Interviewer: The target is the hydrogenase isoenzymes formation protein HypC from Planctomycetota, with this sequence: MCLGVPGQVVEWLDRDPVFGRASIEFEGVRRVCHMACVPHAEVGEYVVVHAGIAISLIDSAEAQRLLDELRTLGLDDELPSTGDENRLDTASGELSP

The starting minibinder is: SSEKEELEEELEFIEKMMEELKEIYEEIKKSGDEESRKIAERIAELIEIFYERYRRIKKILDQ

Backbone model:
Amino acid sequence: MCLGVPGQVVEWLDRDPVFGRASIEFEGVRRVCHMACVPHAEVGEYVVVHAGIAISLIDSAEAQRLLDELRTLGLDDELPSTGDENRLDTASGELSP
Amino acid sequence: SSEKEELEEELEFIEKMMEELKEIYEEIKKSGDEESRKIAERIAELIEIFYERYRRIKKILDQ
Repeated sequence: MCLGVPGQVVEWLDRDPVFGRASIEFEGVRRVCHMACVPHAEVGEYVVVHAGIAISLIDSAEAQRLLDELRTLGLDDELPSTGDENRLDTASGELSP
Repeated sequence: SSEKEELEEELEFIEKMMEELKEIYEEIKKSGDEESRKIAERIAELIEIFYERYRRIKKILDQ
């Protein structure tokens, strides 16, 4: 089982220590992810995301290694896709309308 | 009524978050190494925080 998918922090939406959310980019696709496990992450840094939750910070070399591993194993479909868009609607962790 | 609806949505979100965090916790504990243990401890802390928030909201809604 893959622990998570690497992505890059693009923009913080809410820096609340518990309910914080940020836009994370996965190979050109952006999704809002929950950041409570990595409250000190900065824009430009990389995180491992599982089920919409960023669980750890990783450096760019580790992120690239994980991406290469996913591609080698044919698990690219674990990356967020355009058919699974949450940015216009309730994302995991967003208190909606 | 709008405030009540917002609280109900927060409860649902917290339930989903706790479910996902518990699943991640169980997977990470299988590793047993030090880095995994640190992540698991952080996740356990978050579950506690979410659960406390859940209880408080539930109390408000059940009044």

Designer: Every structure and outcome here is a computed prediction, and none has been checked by experiment.

Interviewer: The first step is Arg42Lys, in the binder's second helix. Arg42 rests against target Cys37 and hydrogen-bonds to its backbone. Does the edit favour binding or disfavour it?

Designer: It is predicted to disfavour it, and the binder has no reliable placement on the target. Lysine keeps the positive charge, so arginine's longer reach and broad, flat end are probably what matter.

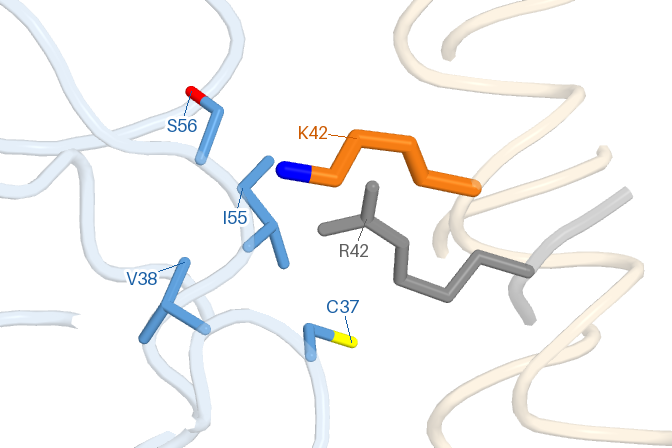
Binder edit Arg42Lys, with the old side chain in gray, the new one in orange, and target Cys37, Val38, Ile55 and Ser56 in blue. Here and below, any dashes link polar atoms that lie close in one sampled model; some don't hold up in repeat predictions, and the text doesn't count them.

Interviewer: Ile49Leu/Arg53Ala changes the same helix, where Ile49 touches target Val18 and Arg53 touches target Phe19. Does it leave binding unchanged?

Designer: No, predicted binding goes down, with no dependable bound structure. Reshaping one side chain and truncating the other may uncover this hydrophobic target loop, though either edit could be responsible.

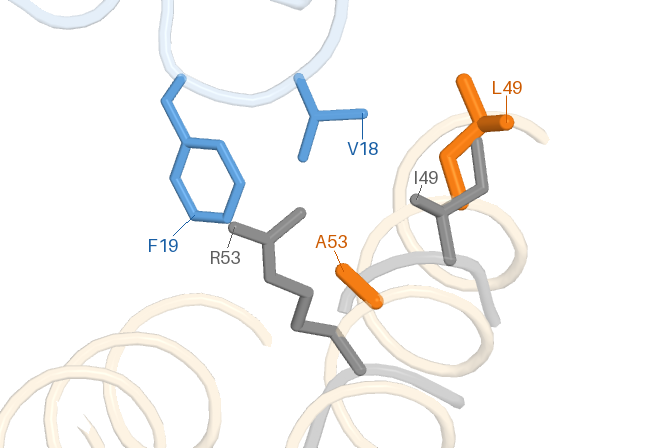
Binder edits Ile49Leu/Arg53Ala beside target Val18 and Phe19.

Interviewer: Phe13Tyr/Leu46Ile involves both binder helices. Phe13, in the first, lies against target Phe19 and His34, while Leu46 meets target Ala36 and Cys37. Is this predicted to improve on the running best?

Designer: No, it is a step backward, and the new contacts are uncertain. Tyrosine adds a hydroxyl that may be costly to bury, and isoleucine branches closer to the backbone, but their effects can't be separated.

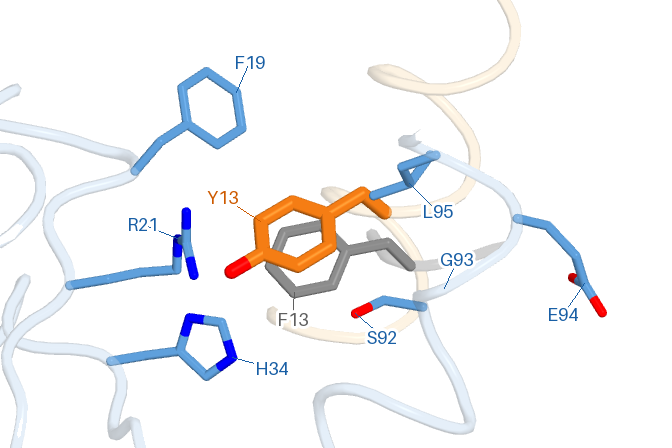
Binder edit Phe13Tyr with target Phe19, Arg21, His34 and Ser92 to Leu95.

Interviewer: Glu9, in the binder's first helix, only grazes target Ser96. Tell me if Glu9Met compromises binding.

Designer: No, predicted binding is intact. Methionine finds no lasting contact, which suggests that little is lost or gained here. The starting design remains the running best.

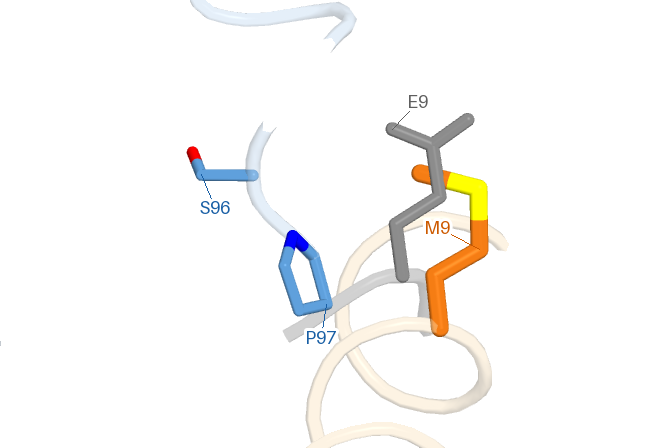
Binder edit Glu9Met near target Ser96 and Pro97.

Interviewer: Phe13Ile/Arg53Tyr replaces two binder residues that touch target Phe19, with Phe13 also meeting target His34. Does that favour binding or disfavour it?

Designer: Disfavours it, according to the prediction, and no convincing complex emerges. Isoleucine may miss the contacts of a flat ring, or tyrosine may fit poorly where flexible arginine lay.

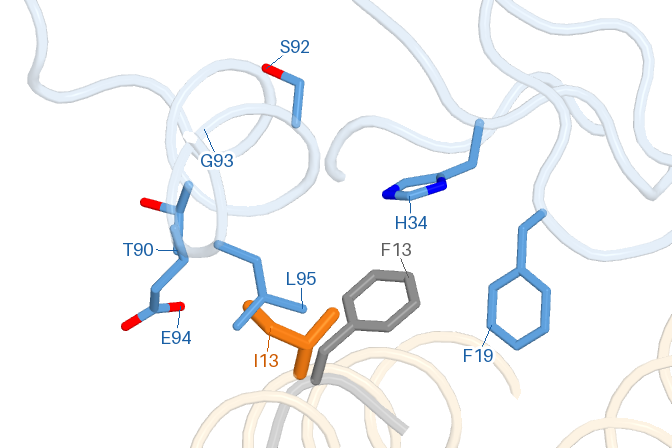
Binder edit Phe13Ile with target residues including Phe19, His34 and Leu95.

Interviewer: Back at binder Glu9, with its faint contact to target Ser96, does Glu9Leu leave binding unchanged?

Designer: Yes, essentially unchanged as modelled. Leucine brushes target Leu95, and binder Phe13 also gains contact with that residue. Touching this end of the target seems to add little, and the edit isn't kept.

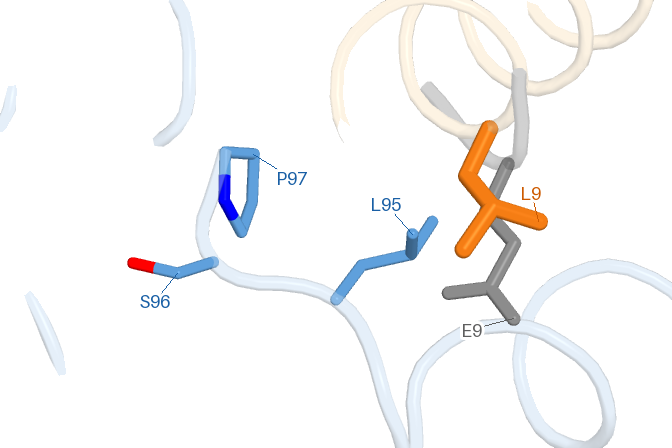
Binder edit Glu9Leu near target Leu95, Ser96 and Pro97.

Interviewer: Met17, in the binder's first helix, sits against His34 and Ile53 on the target's strands. Is Met17Asn expected to be an improvement?

Designer: No, a setback, with the binder's position left unresolved. Asparagine is shorter and polar, so it probably can't cover the surface that methionine's flexible, nonpolar chain reaches.

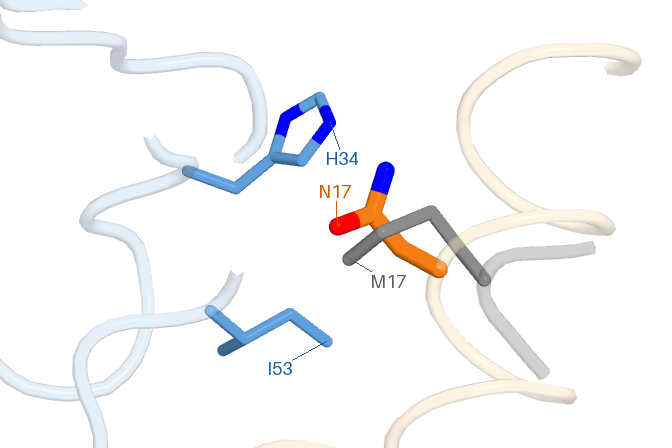
Binder edit Met17Asn beside target His34 and Ile53.

Interviewer: In that same helix, Glu10 lightly touches target Phe19, and Glu20 skims target Ala51 and Ile53. Tell me if Glu10Lys/Glu20Thr compromises binding.

Designer: No, computed binding stays about level, and the pair isn't carried forward. Lys10 has no stable contact, while Thr20 settles against target Ile53. Binder Arg42 stops packing against target Cys37, and binder Phe50 loses target Phe19. Gains and losses may be cancelling.

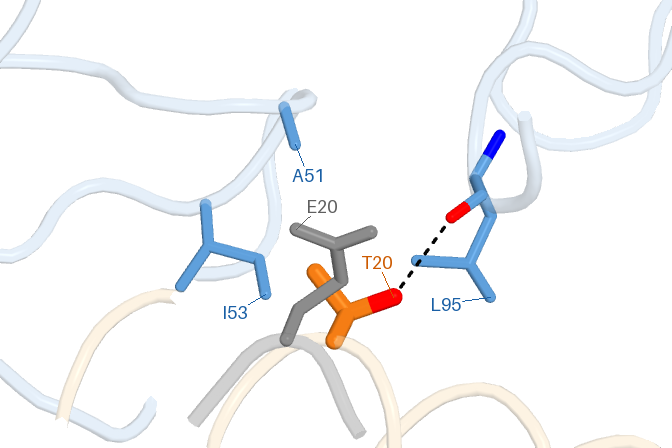
Binder edit Glu20Thr with target Ala51, Ile53 and Leu95.

Interviewer: Glu9Gly removes the binder side chain that just reaches target Ser96. Does it favour binding or disfavour it?

Designer: Neither, the prediction suggests. Glycine makes no persistent contact and isn't kept. With methionine, leucine and glycine all tolerated, position 9 looks peripheral.

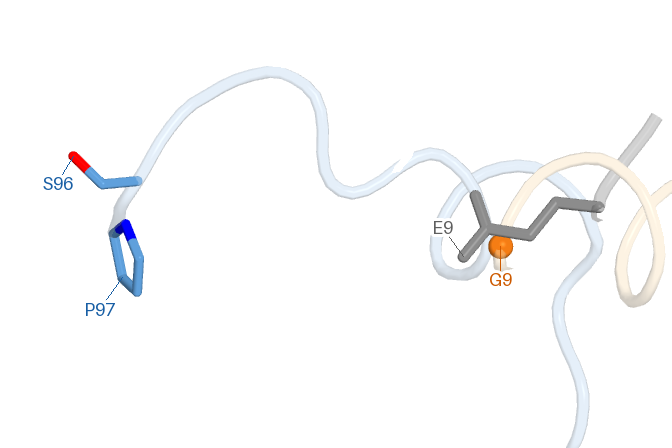
Binder edit Glu9Gly near target Ser96 and Pro97.

Interviewer: Phe13Asn removes the binder ring that lies against target Phe19 and His34. Does it leave binding unchanged?

Designer: No, modelled binding drops, and there is no trustworthy bound arrangement. This edit isolates position 13, and a small polar amide is probably a poor substitute for an aromatic face between those target rings.

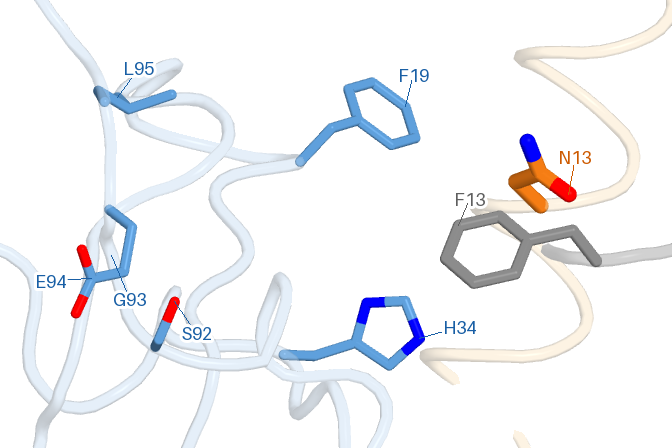
Binder edit Phe13Asn with target Phe19, His34 and Ser92 to Leu95.

Interviewer: Next is Ser31Glu/Leu46Val. Ser31, in the binder's first helix, has no regular target partner, and Leu46 touches target Ala36 and Cys37. Is this predicted to beat the running best?

Designer: Yes, it is an improvement and becomes the running best. Glu31 just reaches target Met1 and Leu3, while Val46 keeps both of leucine's partners. A smaller hydrophobic side chain may fit that loop more comfortably, or glutamate may suit the target's amino terminus. Neither edit can take the credit alone.

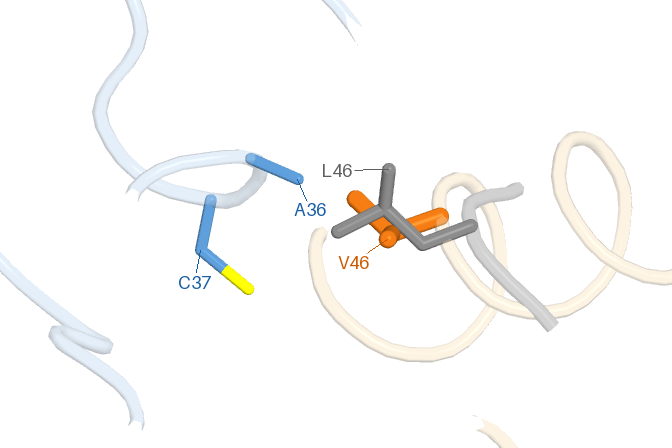
Binder edit Leu46Val beside target Ala36 and Cys37.

Interviewer: Lys59, late in the binder's second helix, has no sustained target contact. Tell me if Lys59Arg compromises binding.

Designer: No, binding is expected to hold. Arginine doesn't engage the target either, so this looks like a neutral exchange of positive side chains outside the interface. Lys59 stays.

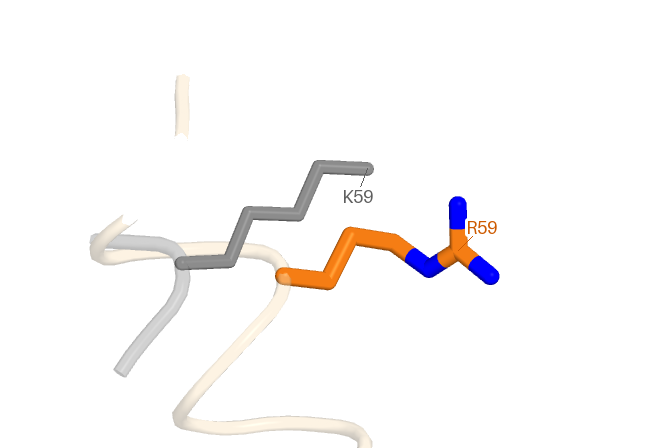
Binder edit Lys59Arg, with no target residue close enough to show.

Interviewer: Glu12Gln/Glu20Phe alters the binder's first helix. Glu12 has no consistent partner, and Glu20 grazes target Ala51 and Ile53. Does the pair favour binding or disfavour it?

Designer: It strongly disfavours predicted binding, leaving no credible docked structure. I suspect phenylalanine is too bulky so close to the target, but a contribution from Glu12Gln can't be excluded.

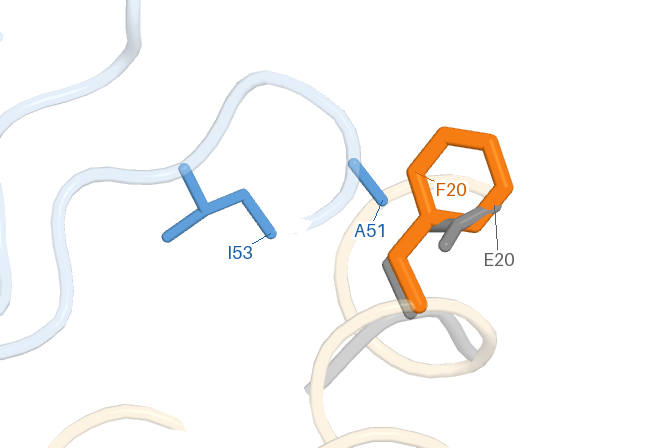
Binder edit Glu20Phe beside target Ala51 and Ile53.

Interviewer: In the running best, Phe13 contacts target Phe19, His34 and Gly93, and its neighbour Ile14 also meets target Phe19. Does Phe13Asn/Ile14Leu leave binding unchanged?

Designer: No, computed binding falls. Leu14 still touches target Phe19, but Asn13 holds no contact, and binder Met17 loses target Ile53. Since Phe13Asn also fares worse on its own, the missing ring is the likelier cause.

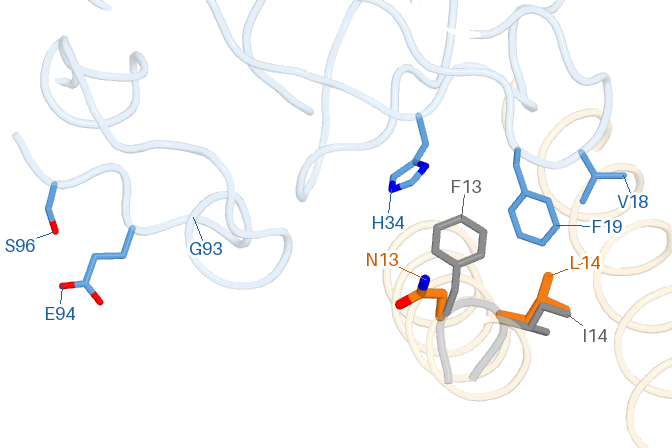
Binder edits Phe13Asn/Ile14Leu with target residues including Val18, Phe19, His34 and Gly93.

Interviewer: Glu6, early in the binder's first helix, makes no lasting target contact. Is Glu6Met predicted to improve on the running best?

Designer: Yes, it improves on it and is carried forward. Met6 has no stable target contact either, although binder Arg53 moves from target Phe19 to Val18. The contacts don't readily explain the gain.

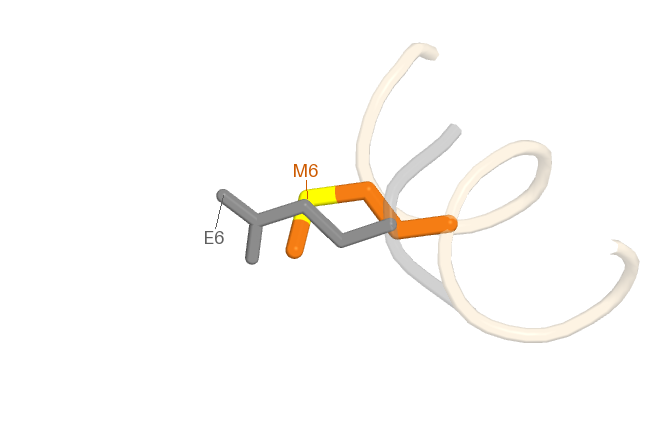
Binder edit Glu6Met, with no target residue near enough to draw.

Interviewer: Binder Arg42 now leans on target Pro39 while hydrogen-bonding to the backbone of target Cys37. Tell me if Arg42Trp compromises binding.

Designer: Yes, binding is compromised in the prediction. Tryptophan keeps the hydrogen bond and touches both target residues, but binder Ile39 loses target Ser56. The rigid ring may disturb nearby packing. Given the lysine result too, this site seems to prefer arginine's combination of reach, flexibility and hydrogen bonding.

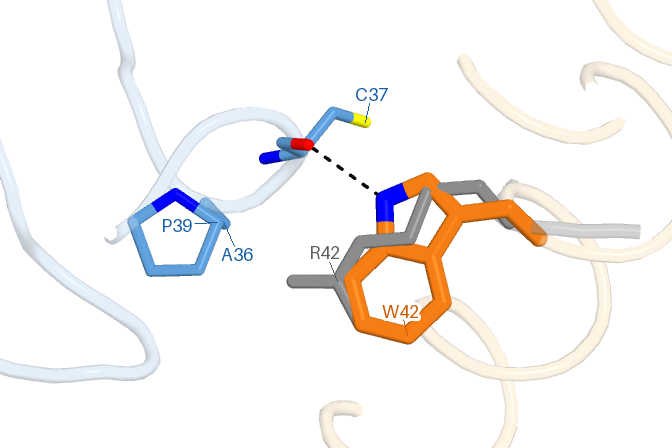
Binder edit Arg42Trp beside target Ala36, Cys37 and Pro39.

Interviewer: Phe50, in the binder's second helix, spans target Val18 and Ala36. Does Phe50Leu favour binding or disfavour it?

Designer: Disfavours it, as modelled. Leucine keeps target Val18 but loses Ala36. Binder Glu10 also loses target Phe19, while binder Phe13 picks up target Leu88. Leucine is probably too small to bridge the two target loops.

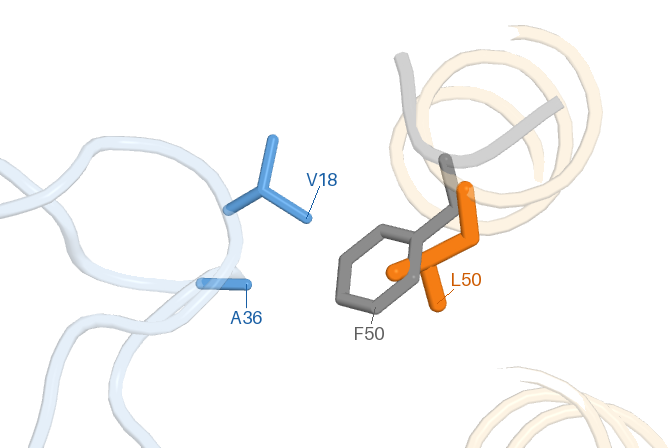
Binder edit Phe50Leu beside target Val18 and Ala36.

Interviewer: Binder Glu20 still only skims target Ala51 and Ile53. Does Glu20Thr, by itself, leave binding unchanged?

Designer: No, predicted binding goes up by a large margin, making this the running best. Thr20 nestles against target Ile53. Its compact shape and methyl group probably suit that hydrophobic surface better than a long, charged glutamate. Glu10Lys may have masked the benefit earlier, though the binder has since changed at positions 6, 31 and 46 as well.

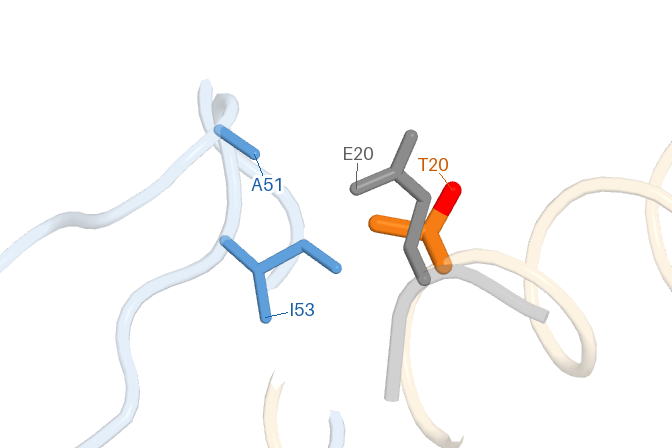
Binder edit Glu20Thr beside target Ala51 and Ile53.

Interviewer: With Thr20 in place, binder Phe50 still contacts target Val18 and Ala36. Is Phe50Leu predicted to be an improvement in this setting?

Designer: No, a large step backward. The binder shifts, and Leu50 only grazes target Val18. Binder Ile14 loses that same target residue, binder Glu27 loses its hydrogen bond to target His50, and binder Arg53 loses its salt bridge to target Asp16. New packing of binder Arg42 against target Cys37 and binder Arg53 against target Phe19 doesn't compensate. The ring seems to help hold both helices in position.

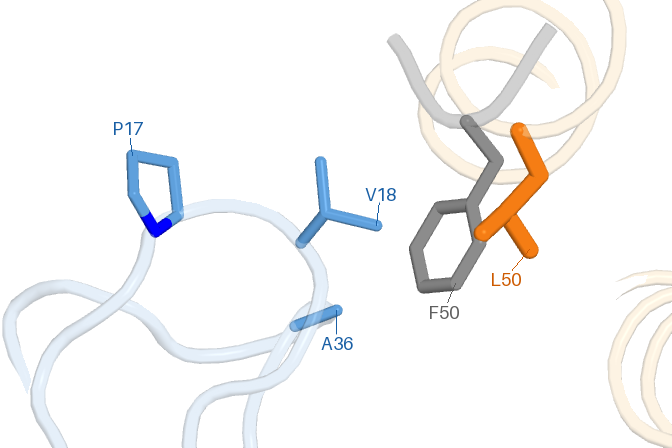
Binder edit Phe50Leu with target Pro17, Val18 and Ala36.

Interviewer: Which design comes out best overall?

Designer: The one carrying Glu6Met/Glu20Thr/Ser31Glu/Leu46Val. It is predicted to bind far better than the start, with a confidently modelled interface. Its sequence is: SSEKEMLEEELEFIEKMMETLKEIYEEIKKEGDEESRKIAERIAEVIEIFYERYRRIKKILDQ

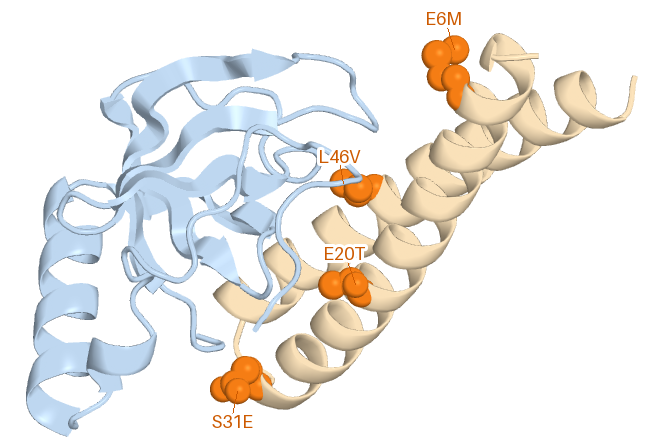
The whole final complex, with the target in pale blue, the binder in pale orange, and side chains that differ from the start as orange spheres.

Interviewer: What does this target want from a binder?

Designer: The predictions favour a largely hydrophobic face across two helices, with side chains of well-matched size. On the binder's first helix, that means aromatic Phe13 against target Phe19 and His34, flexible Met17 against target His34 and Ile53, and compact Thr20 against target Ile53. Binder Ile14, Leu21 and Ile24 extend the nonpolar surface. On the second helix, they favour a small hydrophobic residue such as Val46 against target Ala36 and Cys37, and the full ring of Phe50 between target Val18 and Ala36.

Polar contacts border that face in the model. Binder Arg42 hydrogen-bonds to the backbone of target Cys37, binder Glu27 hydrogen-bonds to target His50, and binder Arg53 pairs with target Asp16. Binder Glu31 lies against target Met1 and Cys2.

The predictions argue against small polar replacements such as asparagine at binder positions 13 and 17, lysine or tryptophan at 42, leucine at 50 and, less certainly, a bulky ring at 20. The substitutions at positions 9 and 59 make little predicted difference.